# Side-chain choices in a minibinder for a deazaflavin-dependent oxidoreductase

The target was a deazaflavin-dependent oxidoreductase of the nitroreductase family, from Actinomycetota. Its site combined a helical region near the amino terminus with neighboring loops and strands, offering nonpolar side chains, exposed backbone and several arginines.

Target sequence: MHHCSASSEGVAVHGLTREQTLAVNANVIETFRANGGEMPEGHPLHGNPTLLVTMSGARSGRTLTSPLSYTPDDDAFIVMASAGGSPTLPAWAHNLRANPEVILEVGAETFPAHAEETVGSDRDRAFELMTNSLPRFADYQASVERLIPLFRLHRR

Starting sequence of the 86-residue minibinder: QKKKLTKKETFDEIMKELKENLKEFLEMDPKDISEEEFKKKLEKRIKELLFSGDFDDNDDNNFGFATFWAFQFIKHEIMQSFKRRQ

A model of the two together, with the target as the first chain:
Amino acid sequence: MHHCSASSEGVAVHGLTREQTLAVNANVIETFRANGGEMPEGHPLHGNPTLLVTMSGARSGRTLTSPLSYTPDDDAFIVMASAGGSPTLPAWAHNLRANPEVILEVGAETFPAHAEETVGSDRDRAFELMTNSLPRFADYQASVERLIPLFRLHRR
Amino acid sequence: QKKKLTKKETFDEIMKELKENLKEFLEMDPKDISEEEFKKKLEKRIKELLFSGDFDDNDDNNFGFATFWAFQFIKHEIMQSFKRRQ
């Protein structure tokens, strides 16, 4: 059991527990599916392009679903493993590296896809597309020492 | 004996806690700070909160994204409140 400093009255002042982050994630997924793949008007993330990726866990092999911000690139979808500017790589990026065959939900469509980690000049192009569409992602890259990976999700 | 919370009750409690941690921004007078400086201060504070908790990158769950979205919800609400008070 990881350290749980929170009492029965709730979350510690600093950050969210794993259980709380999972609950937020489940709520986002439920909202996505209930609204045809869009955040509804009035939702704080309304107009933010969001997809769901269903993956096999790199360590557990369990089926996991994650909502991600994305930018289209022709028939593919670019996602960035920024974790809001975290100094460490998010778990979903590890999952894509280990198990690149995934299921995507984009809008109301569900289909298989292949995750390709971009490198070199291809990463530069993906980064430019992502940050032009969602400028805050440039700030995330600027705030960390690590080179944040970008993945291109190719529809199969 | 502690009551077990539903997923909805847990989510609402989390959002309340995050708002409490950021309530000074809900109370800032728009006359005292520009919108750009307000946003910059808010984003800095959110980063501090985001990276202070128990964050286990070795878990193959989608932990990092959920944390990101929780703070985006709250940031949006706070920015809308600031704009309305201008």

All structures and outcomes described here were predicted by computation, and none was measured in an experiment. Each candidate added one mutation to the best design so far and was compared with that design.

## The first and third helices

Mutating binder glutamate 13 to histidine left the ranking about the same. The glutamate, in the first helix, had no consistent contact with the target. The histidine candidate could not be placed reliably, so its contacts offered no explanation, and glutamate was retained.

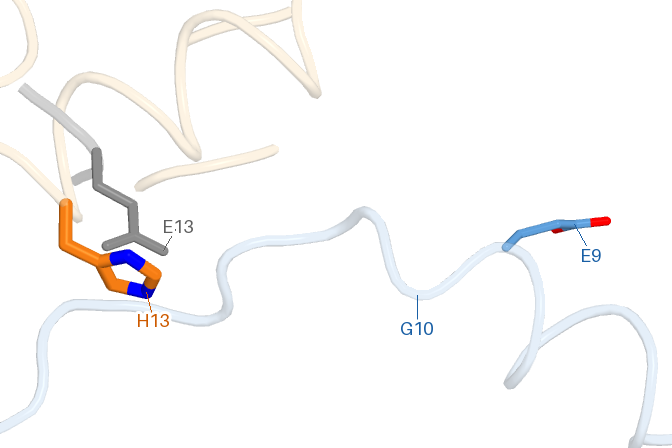
Glutamate 13 to histidine, with the old side chain in gray, the new one in orange, and target Glu9 and Gly10 in blue. The close-ups each come from a single predicted structure, whose polar contacts are dashed; the text follows the consensus of the predictions, so the two can differ.

Changing phenylalanine 63 to lysine, in the binder's third helix, gave a far better predicted binder, and the mutation was carried forward. The phenylalanine had only grazed target Thr21. The lysine lay against target Leu16 and hydrogen-bonded to the backbone of His14 and Leu16. Its amino group, at the end of a flexible chain, probably suited the exposed carbonyls there. The whole binder also shifted, bringing its Lys7 against target Ala23 and Ala26 and its Thr10 against Gln20, while contacts such as that of binder Ile14 with target Val24 disappeared.

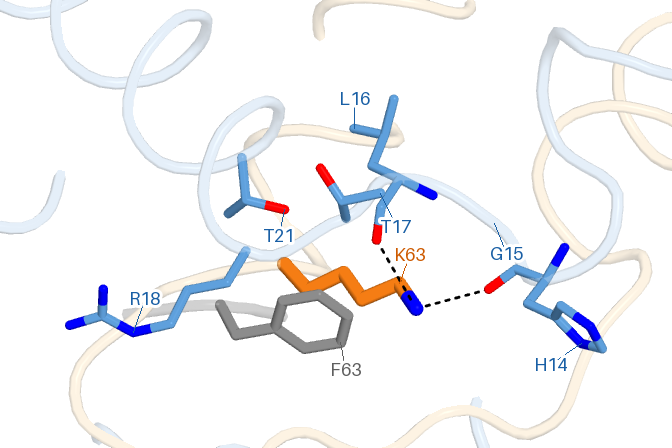
Phenylalanine 63 to lysine, shown with target His14, Gly15, Leu16 and Thr21.

Further along that helix, phenylalanine 68 to tryptophan came out ahead in the prediction and was also kept. Both rings rested against target Leu45 and Arg136, but the larger indole reached Asn48 as well. This broader coverage may have outweighed the loss of contact between binder Phe73 and target His43.

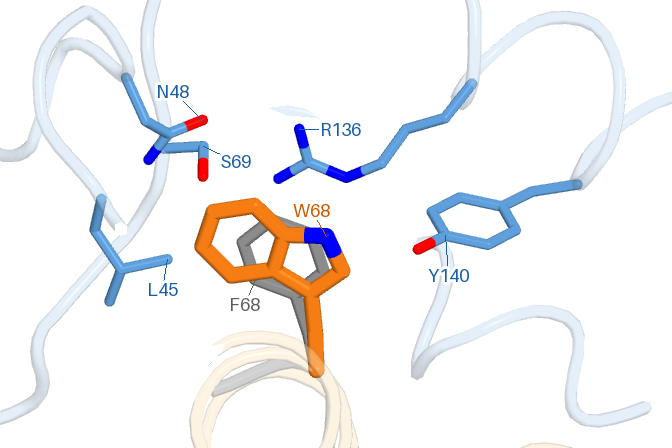
Phenylalanine 68 to tryptophan, among target Leu45, Asn48, Arg136 and Tyr140.

## The loop and its junction with the third helix

The candidate carrying asparagine 62 to glycine ranked worse and was set aside. In this binder loop, the asparagine had touched target Ser66 and hydrogen-bonded to the backbone of Pro67. Glycine preserved only the backbone hydrogen bond with target Asn25, and nearby binder Asp60 lost its contacts with target Arg62 and Leu64. The missing side chain and the added flexibility could both have contributed.

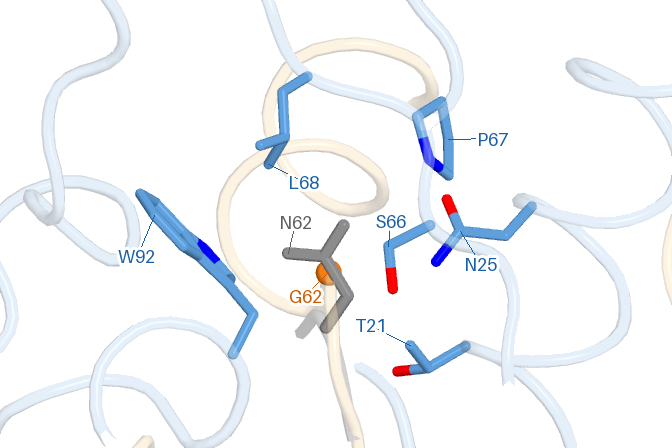
Asparagine 62 to glycine, with target Asn25, Ser66 and Pro67.

Mutating aspartate 60 to leucine, in the same loop, produced a far poorer predicted binder, so aspartate stayed. It had formed salt bridges with target Arg18 and Arg62 and rested against Leu64. A nonpolar side chain was plausibly ill suited to these charged surroundings, although the candidate had no dependable pose from which to read new contacts.

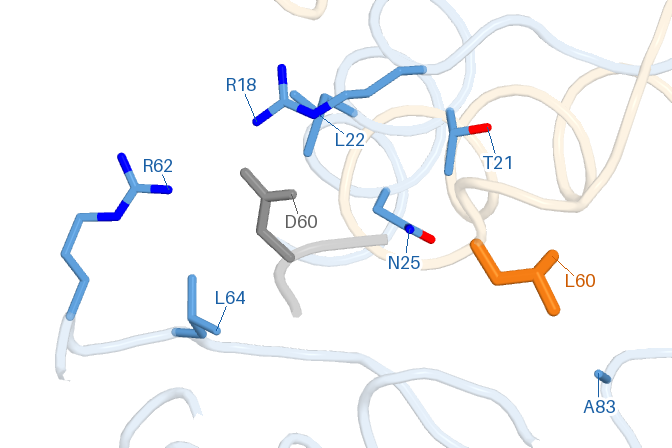
Aspartate 60 to leucine, with the candidate overlaid on the earlier design's pose beside target Arg18, Arg62 and Leu64.

With binder lysine 63 changed to methionine, the design fell far behind in the prediction, and lysine was retained. Methionine still lay against target Leu16 but could not donate a hydrogen bond to its backbone. Binder Asn62 also lost contact with target Asn25 and Ser66, as did binder Phe65 with target Thr50. Since phenylalanine and methionine both fared much worse than lysine, the charged tip appeared to matter more than nonpolar bulk.

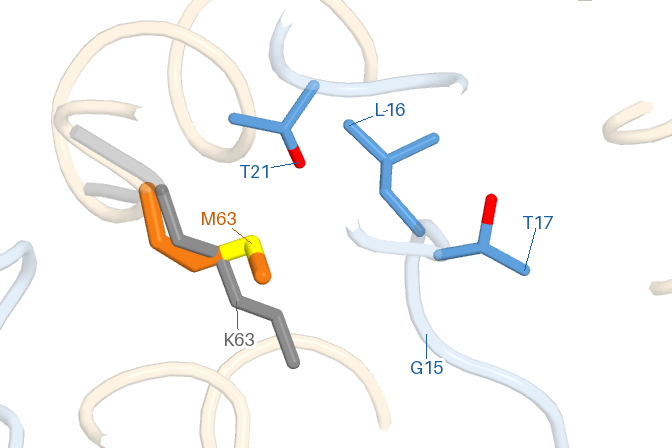
Lysine 63 to methionine, beside target Gly15, Leu16, Thr17 and Thr21.

## The helical faces and the adjoining loop

In the binder's first helix, leucine 18 to valine ranked worse and was dropped. Neither residue touched the target consistently, so direct contacts did not explain the result. An indirect effect was possible, since valine favors helices less than leucine does, and the contacts lost elsewhere included that of neighboring binder Ile14 with target Leu16.

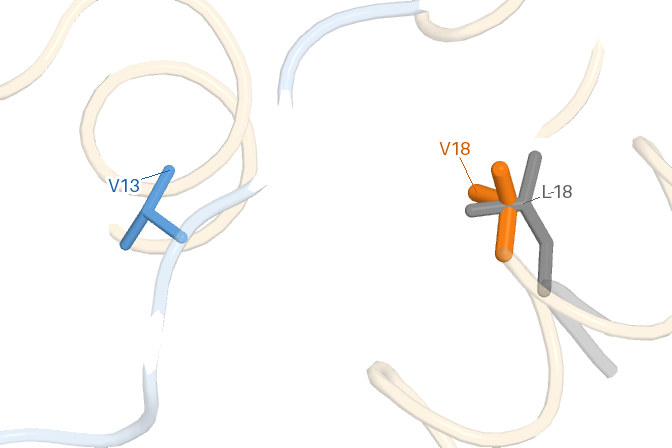
Leucine 18 to valine, shown with target Val13.

The loop mutation aspartate 59 to phenylalanine made little difference to the ranking and was not adopted. The aspartate had hydrogen-bonded to the target backbone from Ala58 to Ser60 and to the Ser60 side chain. The phenylalanine instead had a backbone hydrogen bond with target Arg18. An elaborate modelled network thus seemed replaceable, perhaps because the loop could settle in other ways.

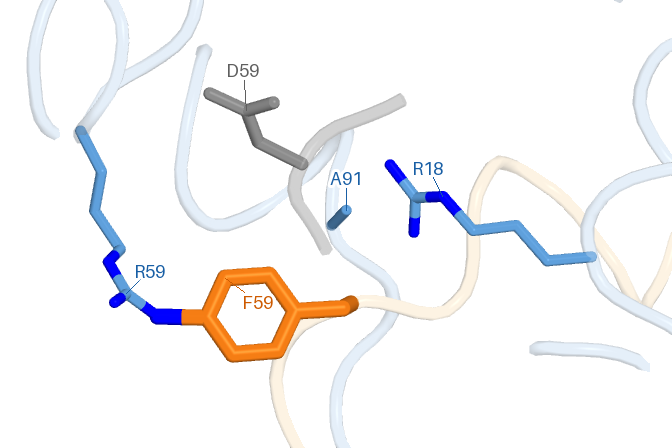
Aspartate 59 to phenylalanine, with the old binder overlaid on the new pose near target Arg18, Arg59 and Ala91.

Changing tryptophan 69 to alanine, in the third helix, gave a better predicted binder that became the best design so far. The tryptophan had contacted target Val24, Val28, His43 and Leu45 and hydrogen-bonded to Asn27, whereas alanine reached only Leu45. In the second helix, however, binder Lys47 gained a salt bridge with target Asp139, and binder Phe51 met target Asp139 and Tyr140. Removing the bulky ring may have let the binder seat differently, even at the cost of the salt bridge between its Asp60 and target Arg62.

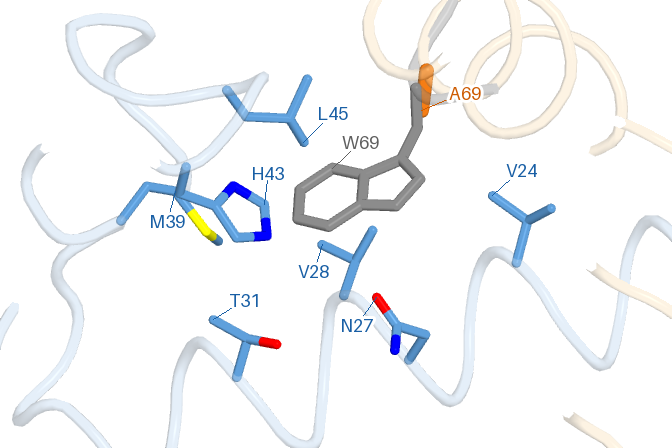
Tryptophan 69 to alanine, among target Val24, Asn27, Val28, His43 and Leu45.

Asparagine 62 to histidine came out roughly level, and the binder kept its asparagine. The histidine exchanged contacts with target Asn25, Ser66 and Pro67 for packing against Ala83, a hydrogen bond to Thr88 and a main-chain hydrogen bond with Leu16. Together with the glycine result, this suggested that a polar side chain was useful here and could find alternative partners.

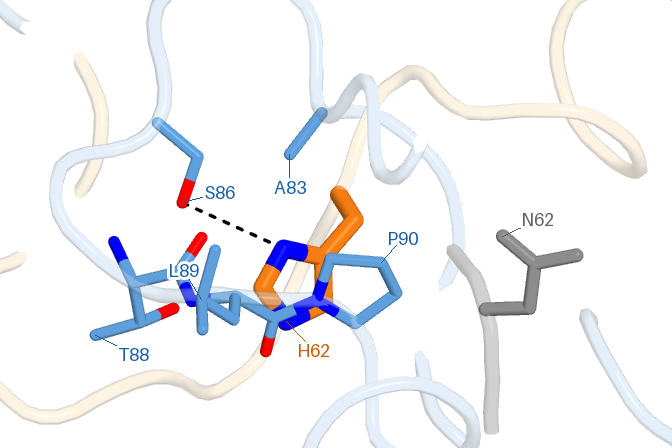
Asparagine 62 to histidine, with the old binder superimposed on the new pose near target Ala83, Ser86 and Thr88.

The ranking was essentially unchanged by aspartate 57 to alanine, which was not carried forward. This binder loop aspartate had contacted target Ala83 and Pro90, with backbone hydrogen bonds to Thr88 and Ala91, while alanine merely brushed Thr88 and Leu89. New interactions, including a hydrogen bond from binder Asn62 to target Trp92, may have compensated.

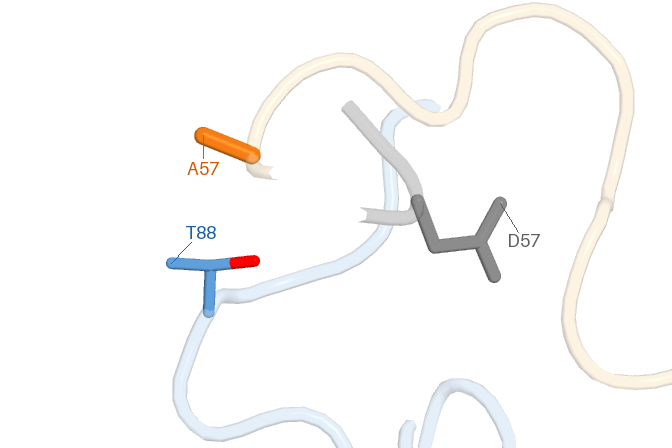
Aspartate 57 to alanine, with the old binder overlaid on the new pose beside target Thr88.

Mutating binder tryptophan 68 to valine yielded a comparable predicted binder, and tryptophan remained. Valine gave up the packing against target Leu45 and Asn48 and only skimmed Gly84, Arg136 and Tyr140. The contacts did not explain why this cost so little. Tryptophan's earlier advantage over phenylalanine may have depended on its surroundings, which now included alanine at binder position 69.

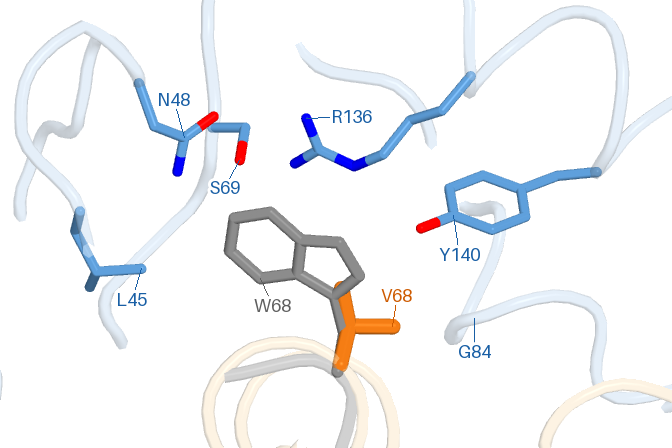
Tryptophan 68 to valine, with target Leu45, Asn48, Gly84, Arg136 and Tyr140.

In the first helix, lysine 7 to arginine ranked about the same and was not kept. Arginine preserved the salt bridge with target Glu30 and added packing against Ala23 and Ala26. Any benefit may have been offset when binder Lys63 lost its hydrogen bond to the backbone of target Leu16.

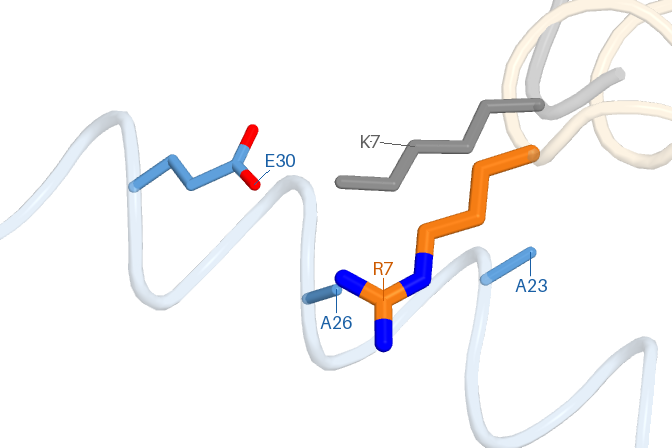
Lysine 7 to arginine, alongside target Ala23, Ala26 and Glu30.

The loop mutation phenylalanine 55 to aspartate came out ahead in the prediction and was carried forward. The phenylalanine had lain against target His14, Gly15 and Ser86, whereas aspartate made only glancing contact with Ser86 and Thr88. Elsewhere, binder Lys7, Asn62 and Phe65 gained contacts with target Ala23, Trp92 and Thr50, respectively, while binder Lys47 and Phe51 parted from target Asp139. The benefit therefore seemed indirect, perhaps arising because a side chain comfortable in water let the loop rearrange.

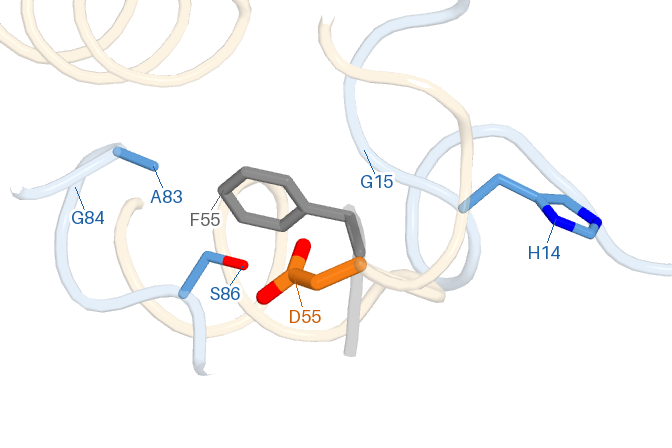
Phenylalanine 55 to aspartate, shown with target His14, Gly15 and Ser86.

Changing binder aspartate 60 to serine left the prediction level, so aspartate stayed. By this stage it had lost its salt bridges and only grazed target Leu64 and Ala91, and serine was similarly loose against Arg18 and Ala91. A small polar residue apparently sufficed. Leucine had been tried while the salt bridges were present, so the two outcomes were not strictly comparable.

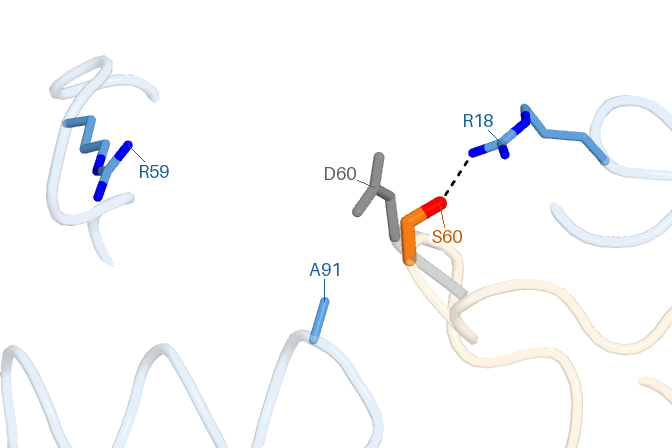
Aspartate 60 to serine, near target Arg18, Arg59 and Ala91.

## Contacts with the target's helices

Threonine 10 to valine, in the binder's first helix, ranked alongside the best design so far and was not adopted. These similarly shaped side chains both rested on target Glu19, Gln20 and Ala23, suggesting that the threonine hydroxyl added little.

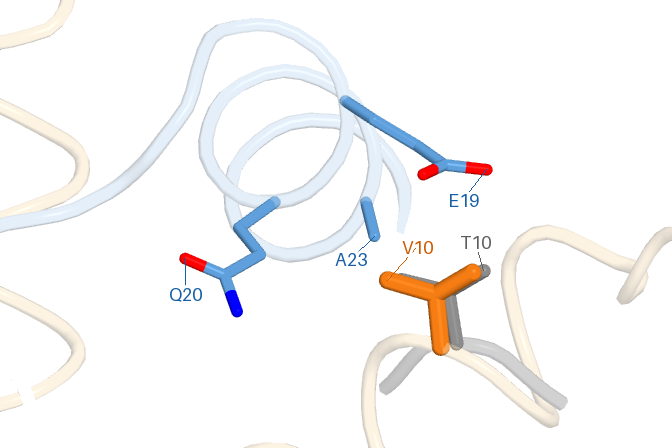
Threonine 10 to valine, beside target Glu19, Gln20 and Ala23.

Mutating binder lysine 7 to glutamate produced no clear change in rank, and lysine was retained. The lysine now lay against target Ala23 and Ala26 without its earlier salt bridge, while glutamate scarcely reached those residues or Leu22. With lysine, arginine and glutamate all tolerated, charge seemed unimportant here.

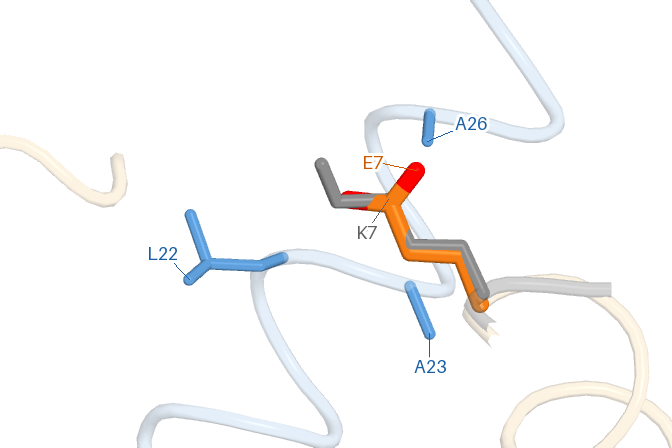
Lysine 7 to glutamate, with target Leu22, Ala23 and Ala26.

In the third helix, tryptophan 68 to aspartate gave a far poorer predicted binder and was discarded. Aspartate formed a salt bridge with target Arg136 and a hydrogen bond to Tyr140, but lost the packing against Leu45 and Asn48. Binder Phe73 also separated from target Val28. Valine had surrendered the Leu45 and Asn48 contacts without penalty, so smaller size alone was an unlikely cause. More plausibly, the new polar bonds did not repay the cost of stripping water from a carboxylate.

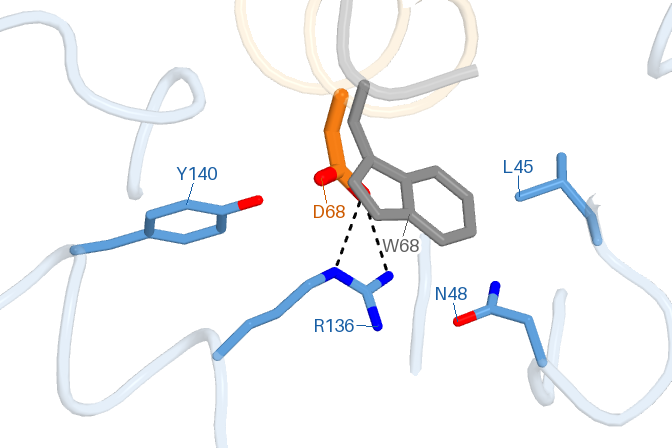
Tryptophan 68 to aspartate, among target Leu45, Asn48, Arg136 and Tyr140.

## The interface as a whole

The best design overall combined phenylalanine 63 to lysine, phenylalanine 68 to tryptophan, tryptophan 69 to alanine and phenylalanine 55 to aspartate. It ranked far better than the starting design, and its interface was predicted with confidence.

Final sequence: QKKKLTKKETFDEIMKELKENLKEFLEMDPKDISEEEFKKKLEKRIKELLFSGDDDDNDDNNKGFATWAAFQFIKHEIMQSFKRRQ

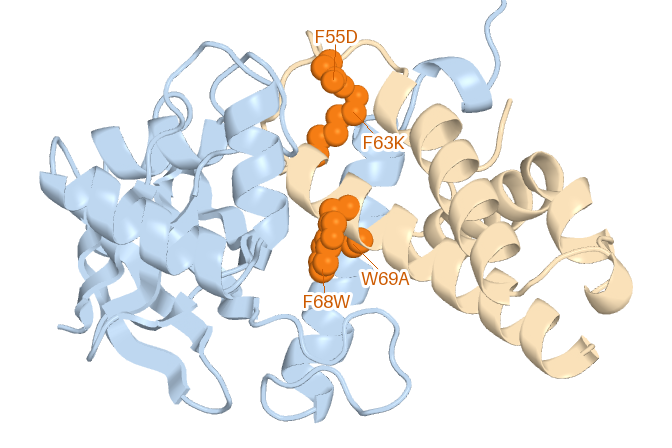
The final complex, with the target in pale blue, the binder in pale orange and the side chains that differ from the start as orange spheres.

The predictions favored an interface built around the binder's third helix and the loop entering it. The clearest preference was for lysine at position 63, hydrogen-bonded to the backbone of target Leu16. Beside it, binder position 62 suited a polar side chain, either asparagine or histidine. Position 68 favored tryptophan against target Leu45, Asn48 and Arg136, though valine later did about as well. Alanine was preferred to tryptophan at binder position 69, and aspartate to phenylalanine at 55.

Other binder residues supplied packing but were never varied: Phe65 against target Val28, Thr50, Pro67 and Leu68, Phe73 against target Val28, His43 and Pro44, and Phe11 against target Val24 and Asn27. Binder positions 7, 10, 57 and 59 tolerated the mutations tried.

The predictions argued against a nonpolar residue at binder position 63, aspartate at 68, glycine at 62, valine at 18, and leucine in place of a small polar residue at 60. Overall, they favored side chains matched to the local chemistry of the target, even where that meant a smaller residue making less contact.